# Designing a nanobody against an HPt domain-containing protein

The target is an HPt domain-containing protein from Gammaproteobacteria: MSEYSYGWEKLHVSIHALAGPGTQSERLVNAVVFNLIHIDSGVDLPPSIRDEFEEFISYISSGEPKGEEGTVEAKVNTFSDFDLKLAVERIISFYDQVCRYMEPS

The starting binder is a nanobody: QVQLQESGGGLVQAGGSLRLSCAASGRTDSINAMGWFRQAPGTEREFVAAIIWSSGSTYYADSVKGRFTISIDKAKNTVYLQMNSLKPEDTAVYYCAASLRGSSSPSGIYWGQGTQVTVSS

This is the structural model for those sequences.
Amino acid sequence: MSEYSYGWEKLHVSIHALAGPGTQSERLVNAVVFNLIHIDSGVDLPPSIRDEFEEFISYISSGEPKGEEGTVEAKVNTFSDFDLKLAVERIISFYDQVCRYMEPS
Amino acid sequence: QVQLQESGGGLVQAGGSLRLSCAASGRTDSINAMGWFRQAPGTEREFVAAIIWSSGSTYYADSVKGRFTISIDKAKNTVYLQMNSLKPEDTAVYYCAASLRGSSSPSGIYWGQGTQVTVSS
């Protein structure tokens, strides 16, 4: 078992959420809320990406709810197409980087 | 509340290079990311590259990886796009874009006016 297998698994499932049904905003919120927020960056991620991952989570979970939505959905509801594209690219990059620490097949 | 001014576009032969600049002014203290999009006639606007302001992390469309490099000068609030090994299919109007961190700007993407890049064969 790789020491980063939990982080890898959560990022892997988040990629599947991004590829799933629904609008891009809905897929992004699901990827983050059900998967990425469970990652403990100090334990689950390589040191080289910890600070950037923590900044990303802080950023995307910084929304101000106006009803029953969570902070991630509140933030993503403010996103332009650029913000959406960039957030997706950042998640893909985290996944790609963690993959480099996994054992080759 | 952020204004973007592109420069550096022009005509260049295939295989050549250009460097685009985009200076941001106004309320620049809340920039999350800056980037470049491009649009050729009859096509949709296409993502080219982006850079995260705080970390300097960069992201590229597959079509430009290895040829284009995005960078920033935080002191000048300026993003650059170094375009090498240019191809005729890179011909487009290139738009600078900025994303802000604040929640007060719904869909608050800021665009420049665009700068034409033409690559002749």

The structures and outcomes here all come from computer predictions, and none is measured. Residues are numbered sequentially along each chain, without an antibody numbering scheme.

The site is mostly helical. The target's Phe82 is surrounded by binder Phe37 in the framework, Ala50 in CDR2, and Ala97, Ser99 and Ile109 in CDR3. Binder Ile52 and Tyr59, both in CDR2, rest against the target's Leu86 and Arg90, while CDR3 makes polar contacts with the target's Glu55, Lys75, Thr78 and Asp83.

Every change is in the binder, and each variant is compared with the baseline, the best design so far.

1. With Gly35→Phe/Ile52→Asp/Arg101→Glu, predicted affinity falls sharply, and no reliable binding pose emerges. Gly35 in CDR1 only grazes the target's Phe82, and a ring may not fit there. Asp52 puts a charge where isoleucine meets the target's Leu86, and Glu101 reverses the charge that pairs with its Glu55. Any of these could be responsible.

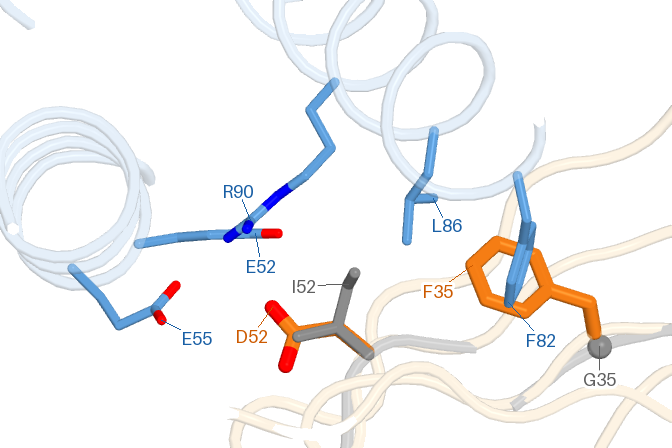
Ile52→Asp/Gly35→Phe laid onto the baseline pose, with old side chains gray, new ones orange, and target Glu52, Glu55, Phe82, Leu86 and Arg90 blue. In every panel, a dashed line is a polar contact in that particular model; the text counts only contacts that most of the models share.

2. Ala97→Ile is predicted to diminish binding greatly. Alanine's methyl group sits against the target's Phe82, and with isoleucine the nanobody cannot be placed confidently. A larger hydrophobic group helps only where there is room, and this space is probably already full.

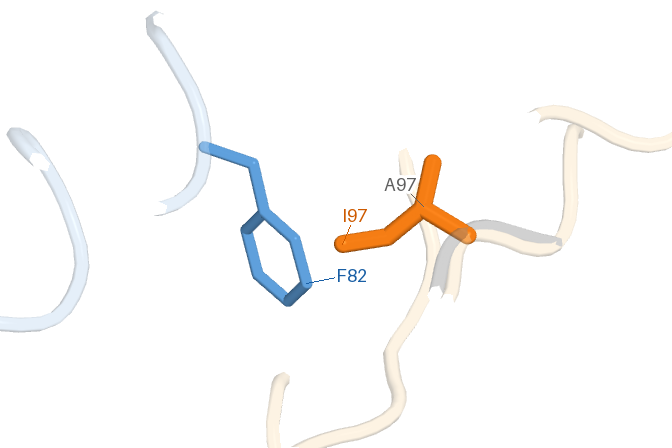
Ala97→Ile on the baseline pose, beside target Phe82.

3. Tyr59→Thr/Ala97→Gly/Arg101→Lys is computed to be strongly unfavorable, leaving no dependable pose. Binder Tyr59 hydrogen-bonds to the target's Glu52 and lies across its Leu86, Glu89, Arg90 and Ser93, a span threonine is unlikely to cover. Gly97 also removes the methyl beside target Phe82, while Lys101 keeps the charge but alters its geometry.

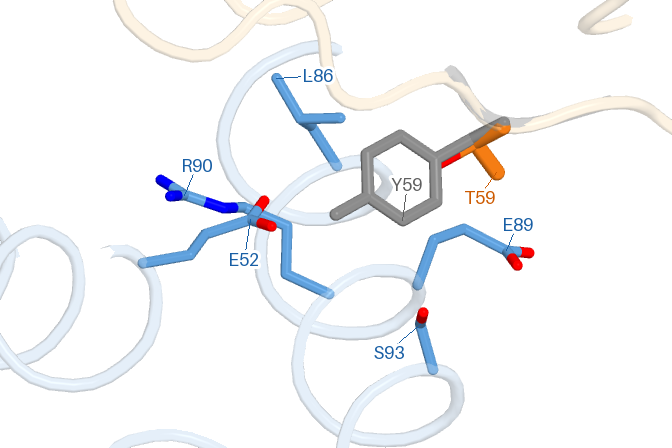
Tyr59→Thr on the baseline pose, with target Glu52, Leu86, Glu89, Arg90 and Ser93.

4. For Ser107→Tyr, predicted affinity is far lower. This CDR3 serine makes a backbone-to-backbone hydrogen bond with the target's Thr78, whereas the variant's placement is uncertain. Tyrosine has the same backbone groups, so its bulk may be keeping the loop from settling against the target.

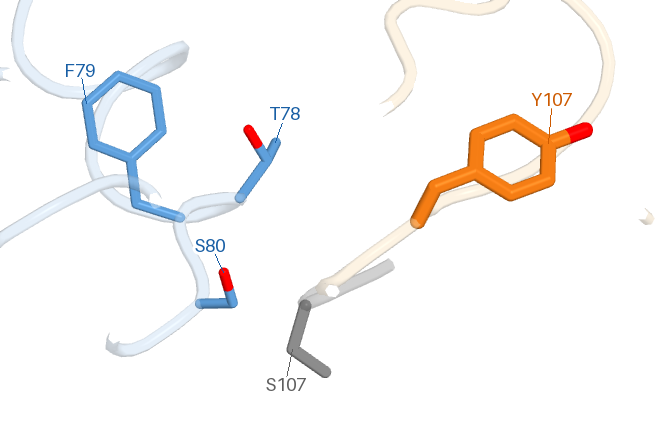
Ser107→Tyr on the baseline pose, near target Thr78, Phe79 and Ser80.

5. Asn32→Asp makes predicted affinity fall steeply. Asn32 in CDR1 leans on the target's own Tyr59, and no trustworthy pose remains after the swap. The two side chains are almost the same size, which points to charge, perhaps repulsion from the target's nearby Glu55.

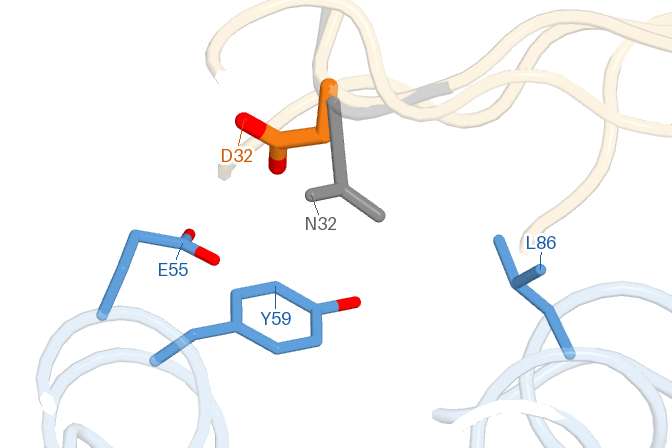
Asn32→Asp on the baseline pose, with target Glu55, Tyr59 and Leu86.

6. Asn32→Trp/Ile52→Tyr/Tyr59→Ser is predicted to diminish binding severely, and the complex becomes ill defined. Large rings replace the residues that meet the target's Tyr59, Leu86 and Arg90, while the binder loses the ring that reaches target Glu52. Crowding and lost packing are both plausible.

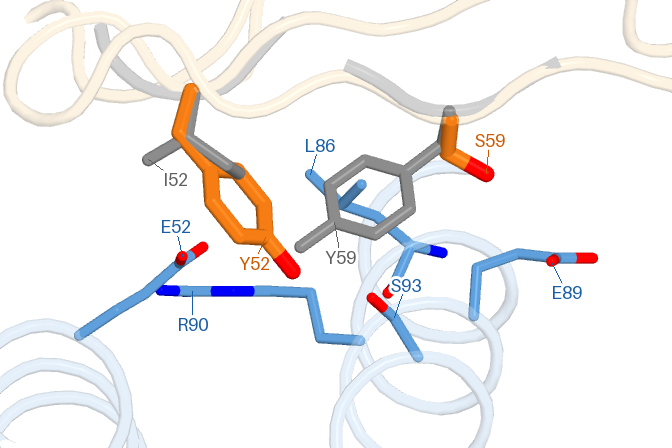
Tyr59→Ser/Ile52→Tyr on the baseline pose, facing target Glu52, Leu86 and Arg90.

7. With Ala33→Asn/Ser99→Gly/Ser107→Asn, predicted affinity is much lower and the pose is doubtful. Ser99 touches the target's Phe82 and hydrogen-bonds to its Asp83, and glycine has no side chain to offer either. The asparagines add polar bulk near target Phe82, Leu86 and Thr78, so they may contribute too.

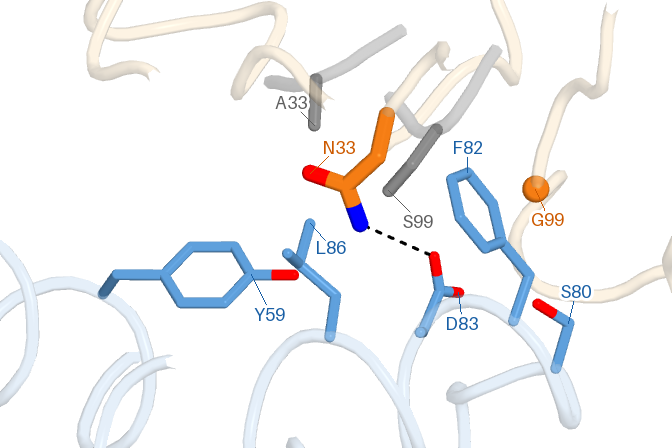
Ala33→Asn/Ser99→Gly with target Tyr59, Ser80, Phe82, Asp83 and Leu86.

8. Ser99→Asn/Ser103→Thr/Ile109→Tyr is computed to be highly unfavorable. In the baseline, Ser99 and Ile109 both border the target's Phe82, while Ser103 only skims the surface. The variant has no settled pose, possibly because larger CDR3 side chains crowd that ring.

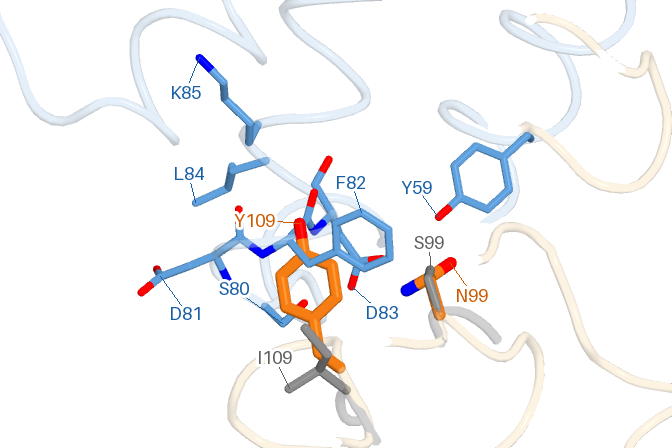
Ile109→Tyr/Ser99→Asn on the baseline pose, around target Ser80, Phe82 and Asp83.

9. After Asn32→Lys/Ser104→Phe/Ile109→His, predicted affinity falls a long way, with no credible pose. Lysine brings a charge to the contact with target Tyr59, and histidine makes the contact with target Ser80 and Phe82 more polar. Ser104 has no stable partner in this baseline, though a ring there could still disturb CDR3.

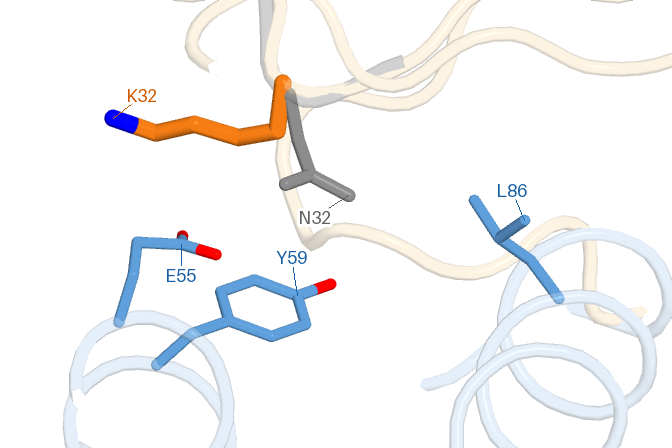
Asn32→Lys on the baseline pose, with target Glu55, Tyr59 and Leu86.

10. Ile52→Phe/Tyr59→Phe/Ile109→Trp is predicted to diminish binding drastically, and the nanobody's position becomes unclear. Aromatic rings may be too large for the spaces the isoleucines fill beside the target's Leu86 and Phe82. Phe59 also lacks the hydroxyl for bonding to target Glu52.

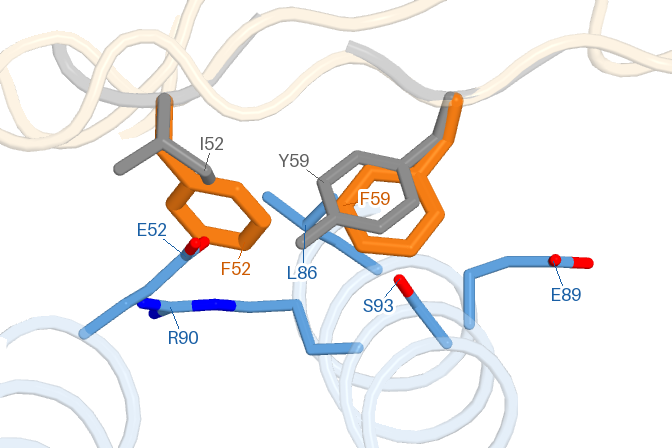
Tyr59→Phe/Ile52→Phe on the baseline pose, facing target Glu52, Leu86 and Arg90.

11. For Gly35→Asn/Ala50→Gly/Ser103→His, predicted affinity is far lower and the pose is unreliable. Asn35 adds a polar group near the target's Phe82, and Gly50 removes a methyl that touches it. Either could spoil the fit around the ring, as could histidine's bulk where Ser103 brushes target Glu64, Lys75 and Thr78.

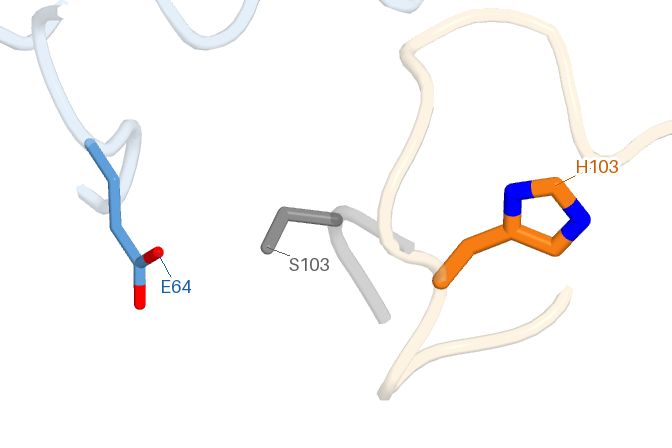
Ser103→His on the baseline pose, near target Glu64.

12. With Ile52→Leu/Gly102→Ser/Ser105→Asp, predicted affinity rises, and this variant becomes the baseline. Leu52 keeps the contacts with target Leu86 and Arg90, Ser102 still only brushes target Lys75, and Asp105 gives up a faint touch on target Thr78. Binder Phe47, in the framework, now also meets target Glu89. A better-shaped residue 52 or a shift in CDR3 could explain the gain, but the changes are not tested separately.

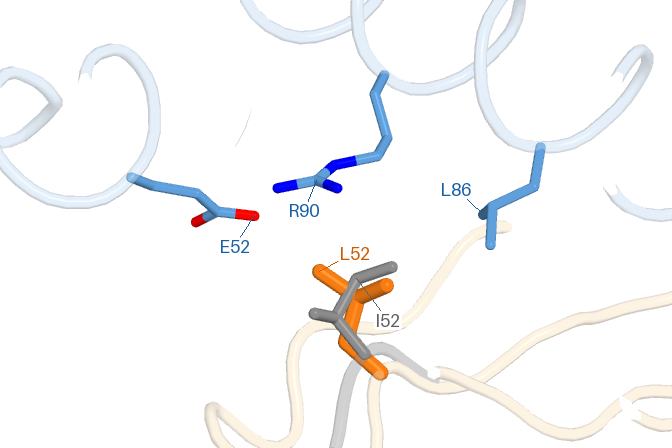
Ile52→Leu with target Glu52, Leu86 and Arg90.

13. Met34→Arg is computed to be very unfavorable, with no convincing pose. Met34 in CDR1 hardly reaches the target's Phe82, so contacts explain little. This side chain usually points into a nanobody's core, where a charge could distort the binding surface from beneath.

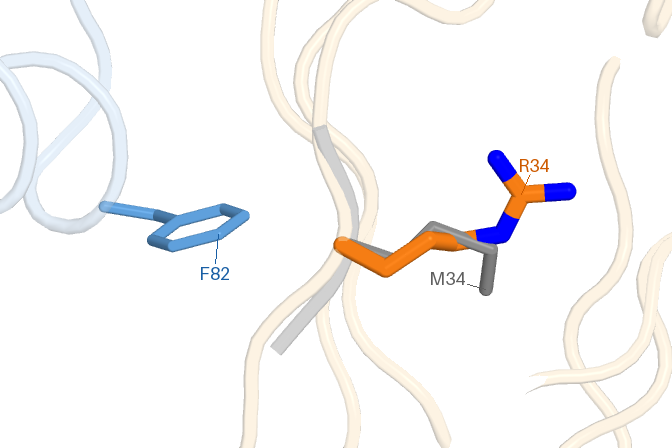
Met34→Arg on the baseline pose, with target Phe82.

14. Ser103→Gly is predicted to boost binding, and it is carried into the baseline. Serine lightly touches the target's Thr78, and glycine grazes both that residue and Lys75, too small a difference to explain the gain. Glycine's backbone freedom may let CDR3 turn more comfortably.

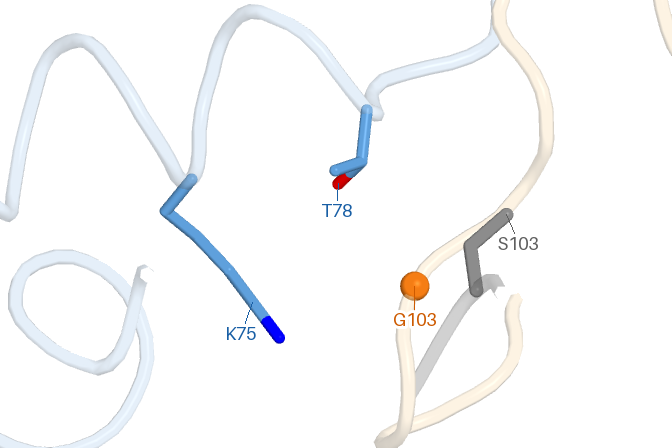
Ser103→Gly with target Lys75 and Thr78.

15. With Tyr59→Leu, predicted affinity falls sharply and the pose becomes uncertain. Leucine is hydrophobic, but it cannot hydrogen-bond to the target's Glu52. It is probably also a poor substitute for a flat ring lying along target Leu86, Glu89, Arg90 and Ser93.

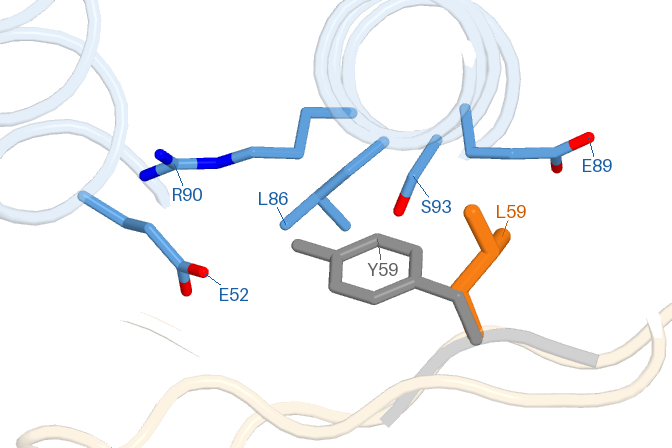
Tyr59→Leu on the baseline pose, with target Glu52, Leu86, Glu89, Arg90 and Ser93.

16. Gly103→Asn leaves predicted affinity about the same, so glycine stays. Asparagine keeps only the glancing contact with target Thr78, while binder Arg101 regains a salt bridge to target Glu55 that the baseline has lost. Asparagine, like glycine, tolerates unusual backbone angles, which may be why both suit this spot.

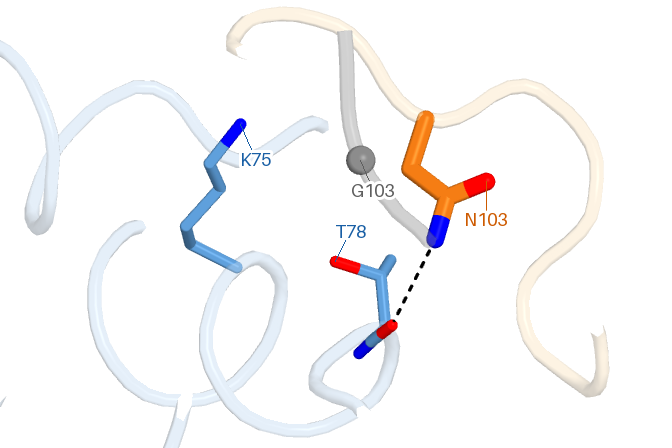
Gly103→Asn with target Lys75 and Thr78.

17. For Tyr59→Phe/Gly103→Ala/Gly108→Gln, predicted affinity is lower. Phe59 preserves the ring's packing but loses the hydrogen bond to target Glu52. Ala103 keeps glycine's light contacts, position 108 still has no steady partner, and binder Arg101 again pairs with target Glu55. The missing hydroxyl is a likely cause, although replacing the glycines could also restrict CDR3.

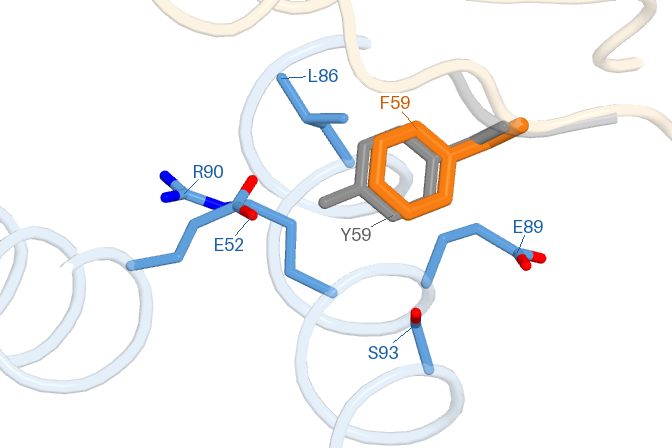
Tyr59→Phe with target Glu52, Leu86, Glu89, Arg90 and Ser93.

18. Met34→Asp/Ala97→Ile/Ser104→Lys is predicted to diminish binding greatly, leaving no clear pose. In this baseline, Ser104 bonds backbone to backbone with the target's Thr78 and also hydrogen-bonds to its Asp83, an arrangement a long lysine may upset. Ile97 is already damaging alone in variant 2, and Asp34 may bury a charge.

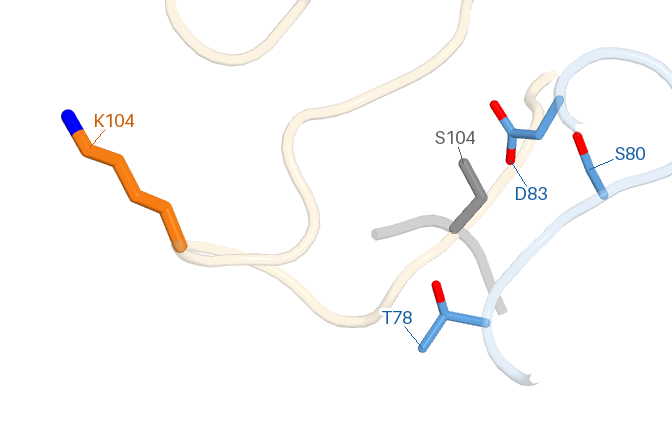
Ser104→Lys on the baseline pose, with target Thr78, Ser80 and Asp83.

The best design overall is variant 14, carrying Ile52→Leu/Gly102→Ser/Ser103→Gly/Ser105→Asp: QVQLQESGGGLVQAGGSLRLSCAASGRTDSINAMGWFRQAPGTEREFVAAILWSSGSTYYADSVKGRFTISIDKAKNTVYLQMNSLKPEDTAVYYCAASLRSGSDPSGIYWGQGTQVTVSS

Its predicted affinity is far higher than the starting design's, and its interface is modelled with moderate confidence. The backbone bond to target Thr78 now comes from binder Ser104 instead of Ser107.

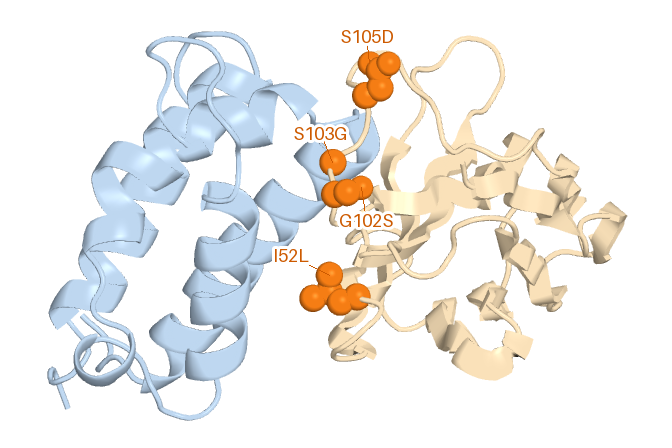
The whole final complex, with the target pale blue, the binder pale orange, and side chains that differ from the start as orange spheres.

The predictions favor a close fit around the target's Phe82, formed by binder Phe37 and the small side chains of Ala50, Ala97 and Ser99. Next to it, they favor an aliphatic residue such as leucine at binder position 52, against target Leu86 and Arg90, and tyrosine at position 59, with a ring for the helix and a hydroxyl for target Glu52. Binder Ser57 also bonds to that glutamate and Phe47 covers target Lys85 and Glu89, though these two, like Phe37, are never varied.

In CDR3, the favored design has glycine at 103, with asparagine about as good, and serines at 99 and 104 that hydrogen-bond to target Asp83. Binder Arg101 keeps a backbone hydrogen bond with target Lys75, while its salt bridge appears dispensable.

The clearest things to avoid, each computed to be unfavorable alone, are the extra bulk of isoleucine at binder position 97 or tyrosine at 107, the charge of aspartate at 32 or arginine at 34, and leucine in place of the tyrosine at 59.